User: One loop glutamine of the target, a DUF4176 domain-containing protein from an unclassified Sarcina, is surrounded by this nanobody's CDR1 and CDR2. How do substitutions in the nanobody affect the fit?

Target: MKYDRLLPIGSVIRIRGGKDLLMIMGCNQVNLQTRQLFDYSGVLYPTGYTDDHHVYIFDHDDIEAVYAVGYLDEESRAFQQEAVMENKKLRTGAMTVDELLGTGRSFDR

Starting nanobody: QVQLQESGGGLVQAGGSLRLSCAAAGRTDSIAIMGWFRQAPGKEREFVGTMKWRSGRTYYADSVKGRFIISRDNAKNTVYLQMNSLKPEDTAVYYCAAMVNFGGLGPIEIYWGQGTQVTVSS

Modelled complex:
């Protein structure tokens, strides 16, 4: 078991093979063409979102370094706990990708 | 730049089995997902199933779930599609696909094979 939690939205990280930093903008993200789940979506630090072609999807295991952890308060911890539980269900098959798409928690614009 | 080579298509009787292979060459270190799509005559290309390359996590279309199994050989950069309990409606050209970038939510760089014909006779 590699890990049981997700980094908060707003965290700044670098993924393997990349030189640029990313800001995490979402979790439990689905690529619509391949129907595959990724742990995160992110945008380039420091620029932020510019267009859908510059939104990156990746897994926790792709992260090589964490430069900042996103803001944590009671609201964000509650959201994070729910997201971690859903991630676990998706990884084990207790929840399908199609069920996730119906919840509005995925980035599927 | 990724080149995909499919093989293993053919004619098979209903209820039979067939195994497709897809070998990737070129910049294979950038492959994030490999999988299979199919296109029957007069129909749009449809999703069959995909595998995340690093984790092995698979996802299948409902129409093939339980009958088709995706597997891989990491050393050969090859993905397989084991097709069991084949039906005439599985008749199609089967395309291998590779998604090679961490990218946006819309279409990203997807490389396609040339396709291999699978024909299931009744």
């Amino acid at each position: 078991m590699k890990y049981d939690r997700l980094l908060p939205i707003g965290s700044v990280i670098r993924i393997r093979g990349g030189k640029d930093l990313l800001m995490i903008m979402g979790c439990n993200q689905v690529n619509l063409q391949t129907r595959q789940l990724f742990d995160y979506s992110g945008v380039l630090y420091p620029t932020g979102y510019t267009d859908d072609h510059h939104v990156y999807i990746f897994d926790h295991d792709d992260i090589e370094a964490v430069y900042a952890v996103g803001y944590l308060d009671e609201e964000s911890r509650a959201f994070q706990q729910e997201a971690v539980m859903e991630n676990k269900k998706l990884r084990t098959g207790a929840m399908t990708v199609d069920e996730l798409l119906g919840t509005g928690r995925s980035f599927d614009r | 730049q990724v080149q995909l080579q499919e093989s293993g298509g053919g004619l098979v009787q209903a209820g039979g089995s067939l195994r497709l292979s897809c070998a990737a060459a070129g910049r294979t270190d950038s492959i994030a997902i490999m999988g299979w799509f199919r296109q029957a005559p007069g129909k749009e290309r449809e999703f069959v199933g995909t595998m995340k390359w690093r984790s092995g996590r698979t996802y299948y279309a409902d129409s093939v779930k339980g009958r088709f199994i995706i597997s891989r050989d990491n050393a050969k950069n090859t993905v397989y599609l084991q097709m069991n309990s084949l039906k005439p409606e599985d008749t199609a050209v089967y395309y291998c696909a590779a998604m090679v970038n961490f990218g946006g939510l819309g279409p990203i760089e997807i490389y396609w094979g040339q396709g291999t014909q699978v024909t299931v006779s009744s």

Reply: That glutamine is Gln36, numbering sequentially along each chain rather than by an antibody scheme. All structures and binding effects here are computed predictions, not laboratory measurements.

User: What does Arg54→Asp/Gly103→Asn/Pro107→Leu do?

Reply: Predicted affinity is about unchanged, so the starting design remains the current lead. In CDR2, position 54 trades a salt bridge with target Asp62 for like charges near Asp59 and Asp62. The pose shifts, and in CDR3 Leu107 meets target Tyr56 while Asn103 only grazes the surface. Gains and losses may cancel.

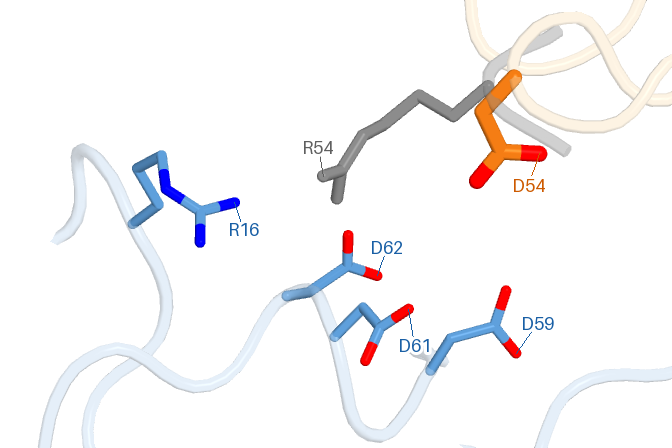
Arg54→Asp near target Arg16, Asp59 and Asp62, with the old side chain gray, the new one orange and target residues blue. In every panel, a dashed line is a polar contact in that particular model; the text follows the consensus of the predictions, so the two can differ.

User: And Ile33→Val/Ile108→Asp?

Reply: The modelled interaction gets stronger, and both are kept. Val33 in CDR1 rests against target Thr34, Gln36 and Phe38, as isoleucine does. Asp108 in CDR3 gains slight contact with target His53 and Arg109, and binder Met99 now reaches Thr34. This step alone cannot divide the credit.

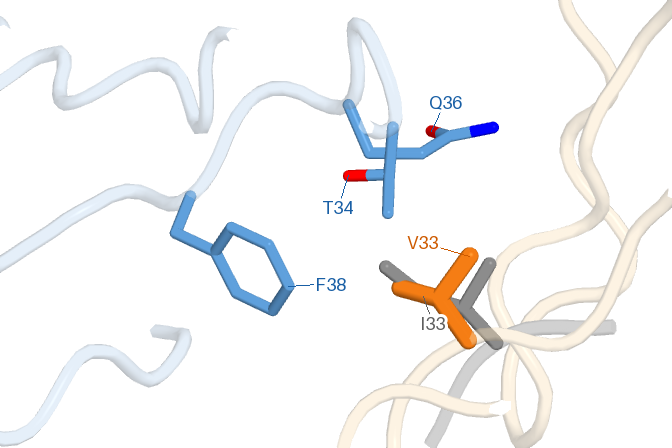
Ile33→Val beside target Thr34, Gln36 and Phe38.

User: What about Met99→Leu?

Reply: Predicted affinity holds steady, and Met99 stays. The branched leucine keeps target Asn31 and Thr34 but loses Phe38 and Ile57, suggesting that methionine's longer reach is dispensable.

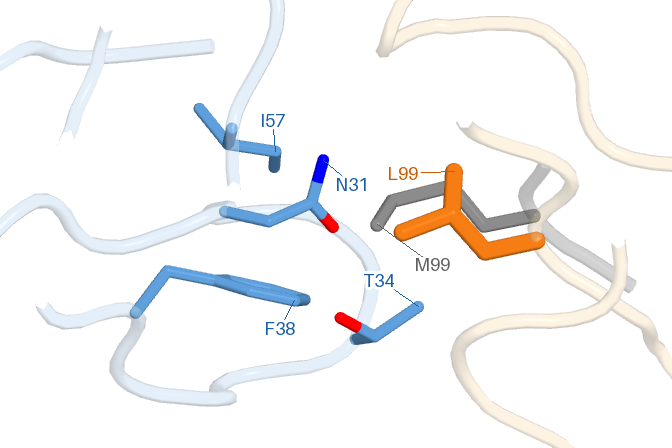
Met99→Leu with target Asn31, Thr34, Phe38 and Ile57.

User: What happens with Val33→Ile?

Reply: Predicted affinity is lower, so valine stays. Position 33 touches the same target residues, but binder Met99 loses target Asn31 and Ile57. The extra carbon may crowd this spot.

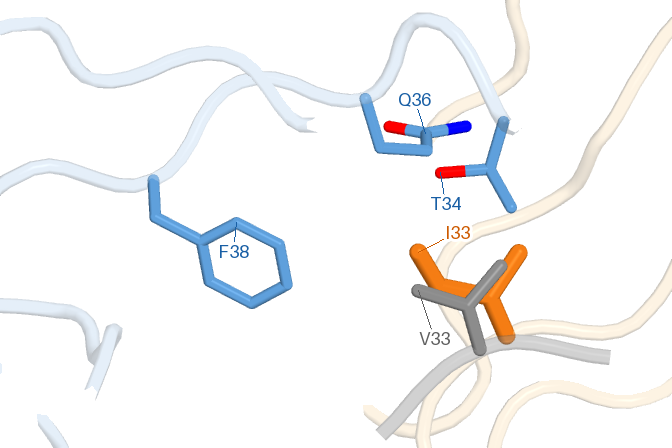
Val33→Ile against target Thr34, Gln36 and Phe38.

User: How does Phe102→Ala/Pro107→Thr fare?

Reply: The modelled interaction is much the same, and neither is kept. Phe102 only brushes target Tyr56, and alanine brushes His53 instead, so there seems little to lose. Thr107 sits more firmly on target Gln33 than proline, without evident benefit.

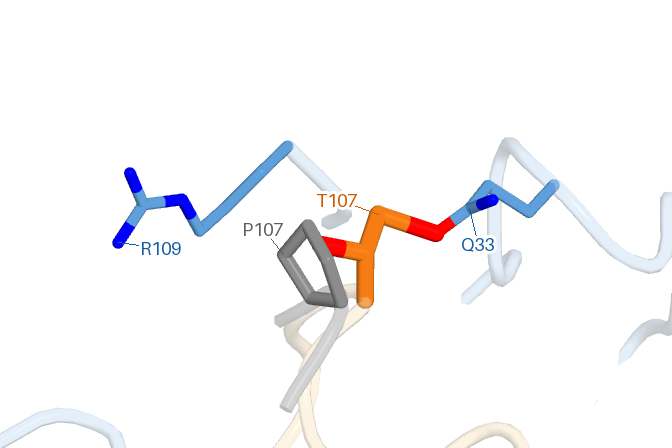
Pro107→Thr near target Gln33 and Arg109.

User: And Gly106→Ser?

Reply: Predicted affinity is higher, and Ser106 joins the current lead. Glycine has no stable target contact, whereas serine lies against target His53. Being less flexible, it may also steady CDR3.

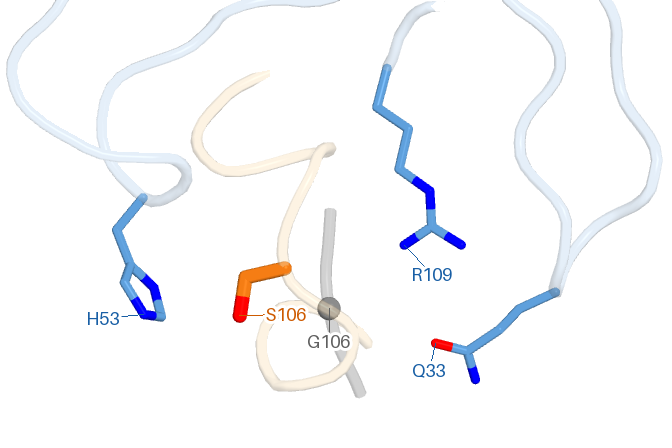
Gly106→Ser with target Gln33, His53 and Arg109.

User: What about Arg57→Ser/Met99→Leu?

Reply: The modelled interaction gets weaker, so both are dropped. Ser57 in CDR2 loses arginine's hydrogen bonds to target Gln36 and the Leu90 backbone, and Leu99 again gives up target Phe38 and Ile57. Leucine alone is neutral in an earlier design, which casts suspicion on serine without isolating it.

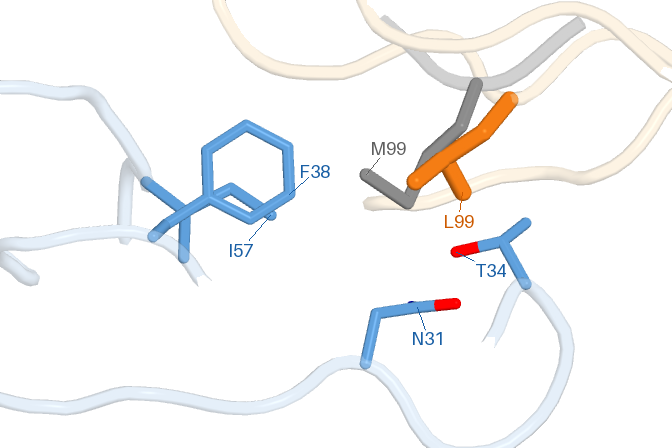
Met99→Leu beside target Asn31, Thr34, Phe38 and Ile57.

User: And Tyr59→Leu/Met99→Leu/Phe102→Lys?

Reply: Predicted affinity is higher, and all three carry forward. Leu59 in CDR2 gives up tyrosine's contact with target Val97 and hydrogen bonds to Asp98, keeping Arg35 and adding Gln36. Leu99 retains target Asn31 and Thr34. Lys102 lies along target His54 and Tyr56, as phenylalanine does in the preceding lead. These contacts do not clearly explain the gain.

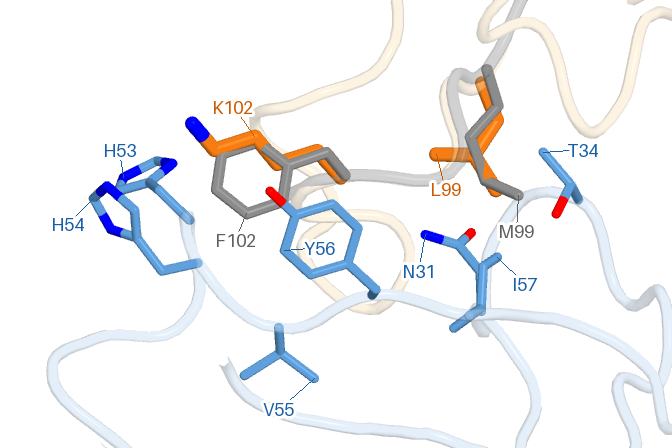
Met99→Leu/Phe102→Lys near target Asn31, Thr34, His54 and Tyr56.

User: What does Glu109→Ser do?

Reply: It leaves predicted affinity level, and glutamate stays. Serine loses this CDR3 position's packing and hydrogen bond with target His53, which apparently contribute little.

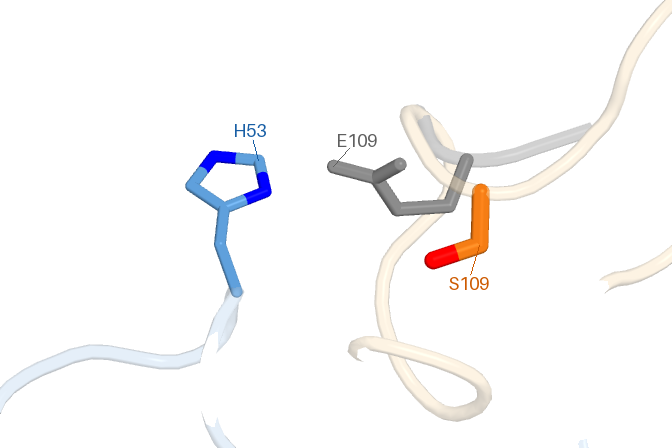
Glu109→Ser near target His53.

User: How about Val100→Asp?

Reply: The modelled interaction gets stronger, and Asp100 is adopted. Neither residue makes lasting contact with the target, but neighbouring Asn101 now packs against target Ile57. The effect is probably indirect, perhaps through the shape of CDR3.

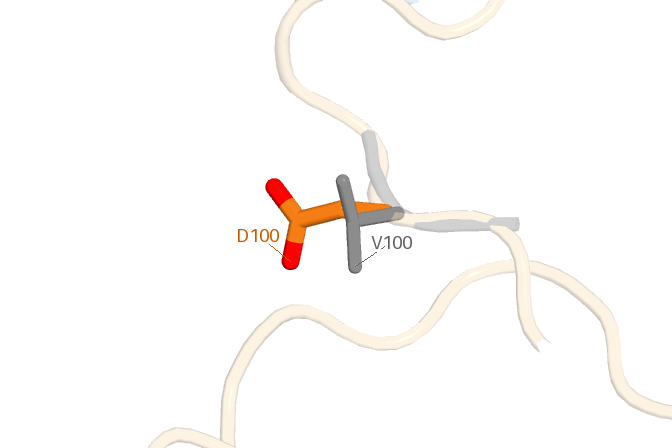
Val100→Asp, with no target residue close enough to be drawn.

User: And Thr58→Ser/Leu99→Val/Gly104→Met?

Reply: Predicted affinity is far lower, and none is kept. Position 58 grazes target Gln36 either way, while the shorter Val99 loses Asn31 and scarcely reaches Thr34. Met104 replaces glycine's backbone hydrogen bonds to target Asn31 and Val55 with packing on Asn31 and Ile57. Binder Asn101 and Leu105 also lose packing. A side chain at 104 plausibly disrupts the close backbone approach, though valine may share the blame.

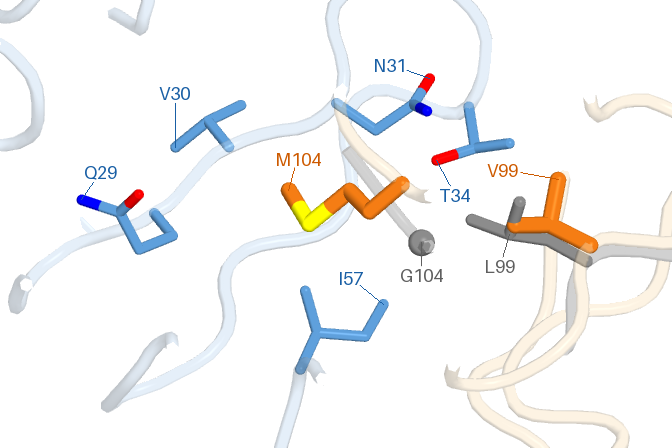
Leu99→Val/Gly104→Met with target Gln29, Asn31, Thr34 and Ile57.

User: What about Leu59→Phe?

Reply: The modelled interaction gets weaker, so leucine stays. Phenylalanine keeps target Arg35 but loses Gln36. A flat, rigid ring seems to suit this loop less well than a compact aliphatic chain.

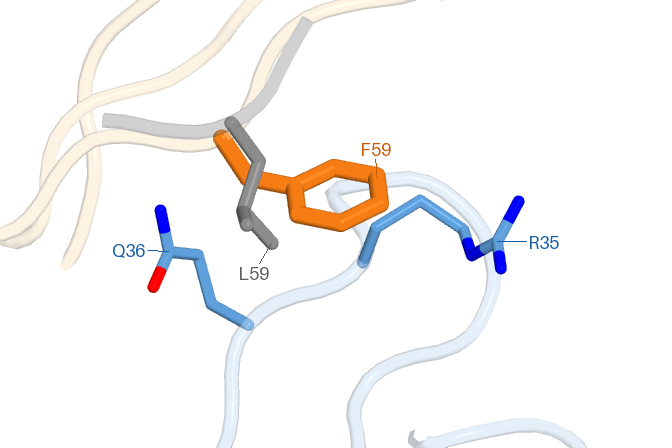
Leu59→Phe beside target Arg35 and Gln36.

User: And Arg57→Asp?

Reply: Predicted affinity barely moves, and arginine is retained. Aspartate gives up packing and a hydrogen bond with target Arg91, but also removes the like-charge pairing there. Unlike serine, it preserves the backbone hydrogen bond to target Gln36, which may matter more than charge.

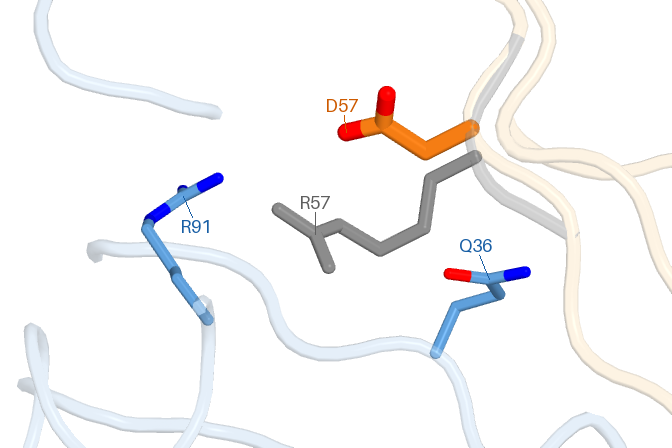
Arg57→Asp with target Gln36 and Arg91.

User: What happens with Val33→Gly?

Reply: The modelled interaction gets much weaker, and valine stays. Glycine loses target Thr34 and Phe38 and hardly meets Gln36. Binder Thr50 loses its hold on Thr34, and framework Phe47 leaves Arg35, despite new contacts elsewhere. Valine appears to fill a space that glycine leaves empty and isoleucine overfills.

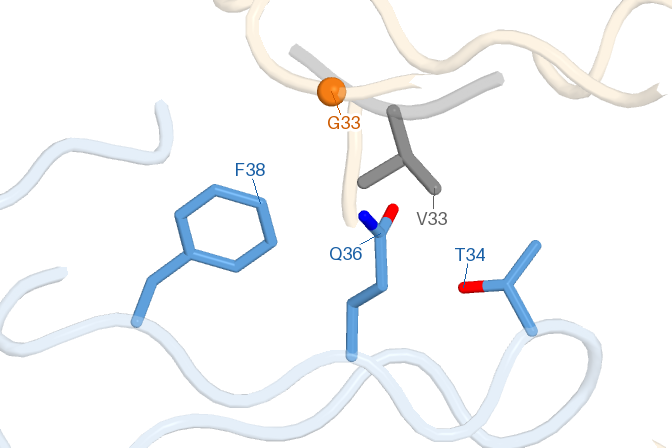
Val33→Gly near target Thr34, Gln36 and Phe38.

User: How does Glu109→Lys fare?

Reply: Predicted affinity is essentially the same, so Glu109 remains. Lysine still lies against target His53, and binder Asp108 takes over the hydrogen bond. With serine also tolerated, charge seems unimportant here.

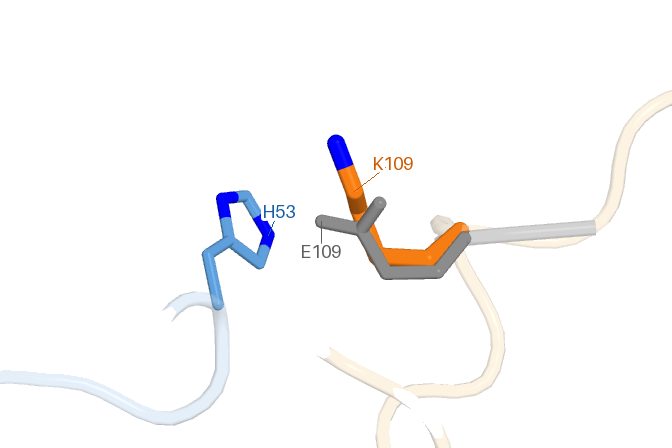
Glu109→Lys beside target His53.

User: And Thr50→Gln/Lys52→Trp/Asn101→Met?

Reply: Predicted affinity is far lower, and all three are discarded. The variant cannot be placed reliably, so its contacts are unknown. In the current lead, Thr50 hydrogen-bonds to target Thr34 and Gln36, Lys52 bonds to the Leu37 backbone and forms a salt bridge with Asp59, and Asn101 pairs backbones with Ile57. Bulkier residues could disrupt this network, but none can be singled out.

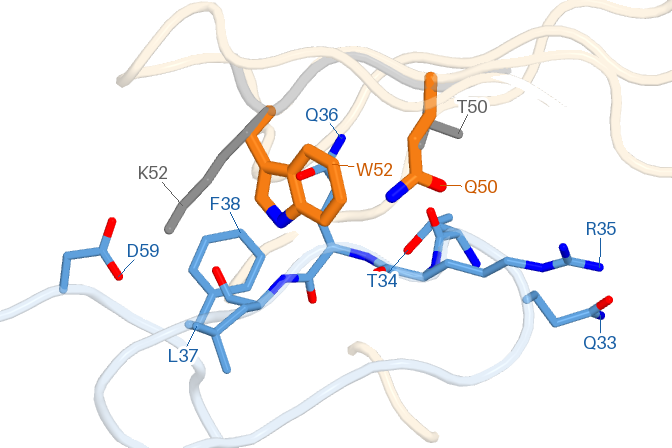
Thr50→Gln/Lys52→Trp laid onto the earlier design's pose, near target Thr34, Gln36, Leu37, Phe38 and Asp59.

User: What about Leu59→Tyr/Lys102→Phe?

Reply: The modelled interaction gets much weaker, and the current lead stands. Tyr59 regains target Val97 and a hydrogen bond to Asp98 but loses Gln36, while Phe102 keeps Tyr56 and loses His54. Binder Asn101 and Leu105 lose some packing too. The result fits a dislike of rings at 59, though the share of 102 is unresolved.

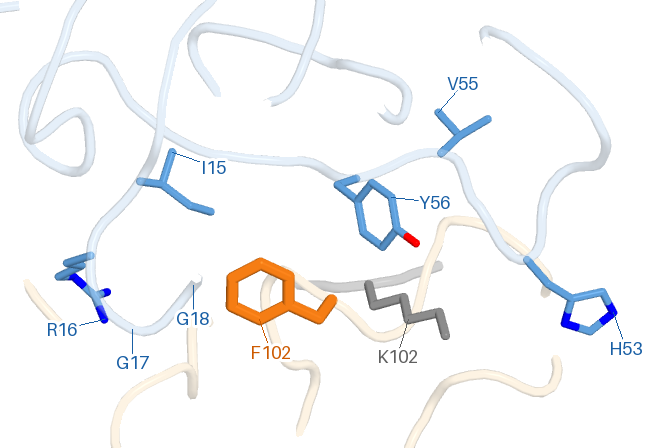
Lys102→Phe with target His53, Val55 and Tyr56.

User: Which design comes out best, and what does this target want?

Reply: The best carries Ile33→Val/Tyr59→Leu/Met99→Leu/Val100→Asp/Phe102→Lys/Gly106→Ser/Ile108→Asp. Its predicted affinity is far higher than the start's, and its interface is modelled with confidence.

Final nanobody: QVQLQESGGGLVQAGGSLRLSCAAAGRTDSIAVMGWFRQAPGKEREFVGTMKWRSGRTLYADSVKGRFIISRDNAKNTVYLQMNSLKPEDTAVYYCAALDNKGGLSPDEIYWGQGTQVTVSS

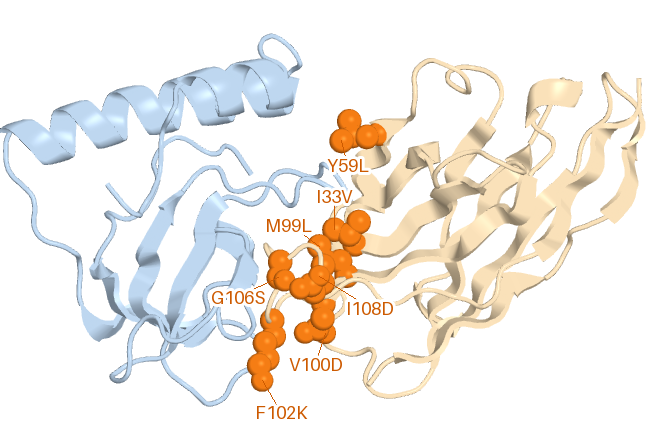
The whole final complex, target pale blue and binder pale orange, with side chains that differ from the start as orange spheres.

The predictions favor a close fit around the target loop from Thr34 to Phe38, with valine at binder position 33 and leucine at 59. Binder Thr50, Lys52 and the backbone at 57 supply hydrogen bonds there, while Lys52 and Arg54 pair with target Asp59 and Asp62, although their individual worth is untested.

In CDR3, they favor backbone pairing of Asn101, Gly103 and Gly104 with target Ile57 and Val55, along with aspartate at 100 and serine at 106. Position 99 accepts leucine or methionine, Lys102 is supported only in combination, and 109 tolerates either charge.

They argue against glycine or isoleucine at 33 and aromatic rings at 59. Added bulk at 50, 52, 101 or 104, valine at 99 and serine at 57 are also best avoided, though that evidence comes only from combined substitutions.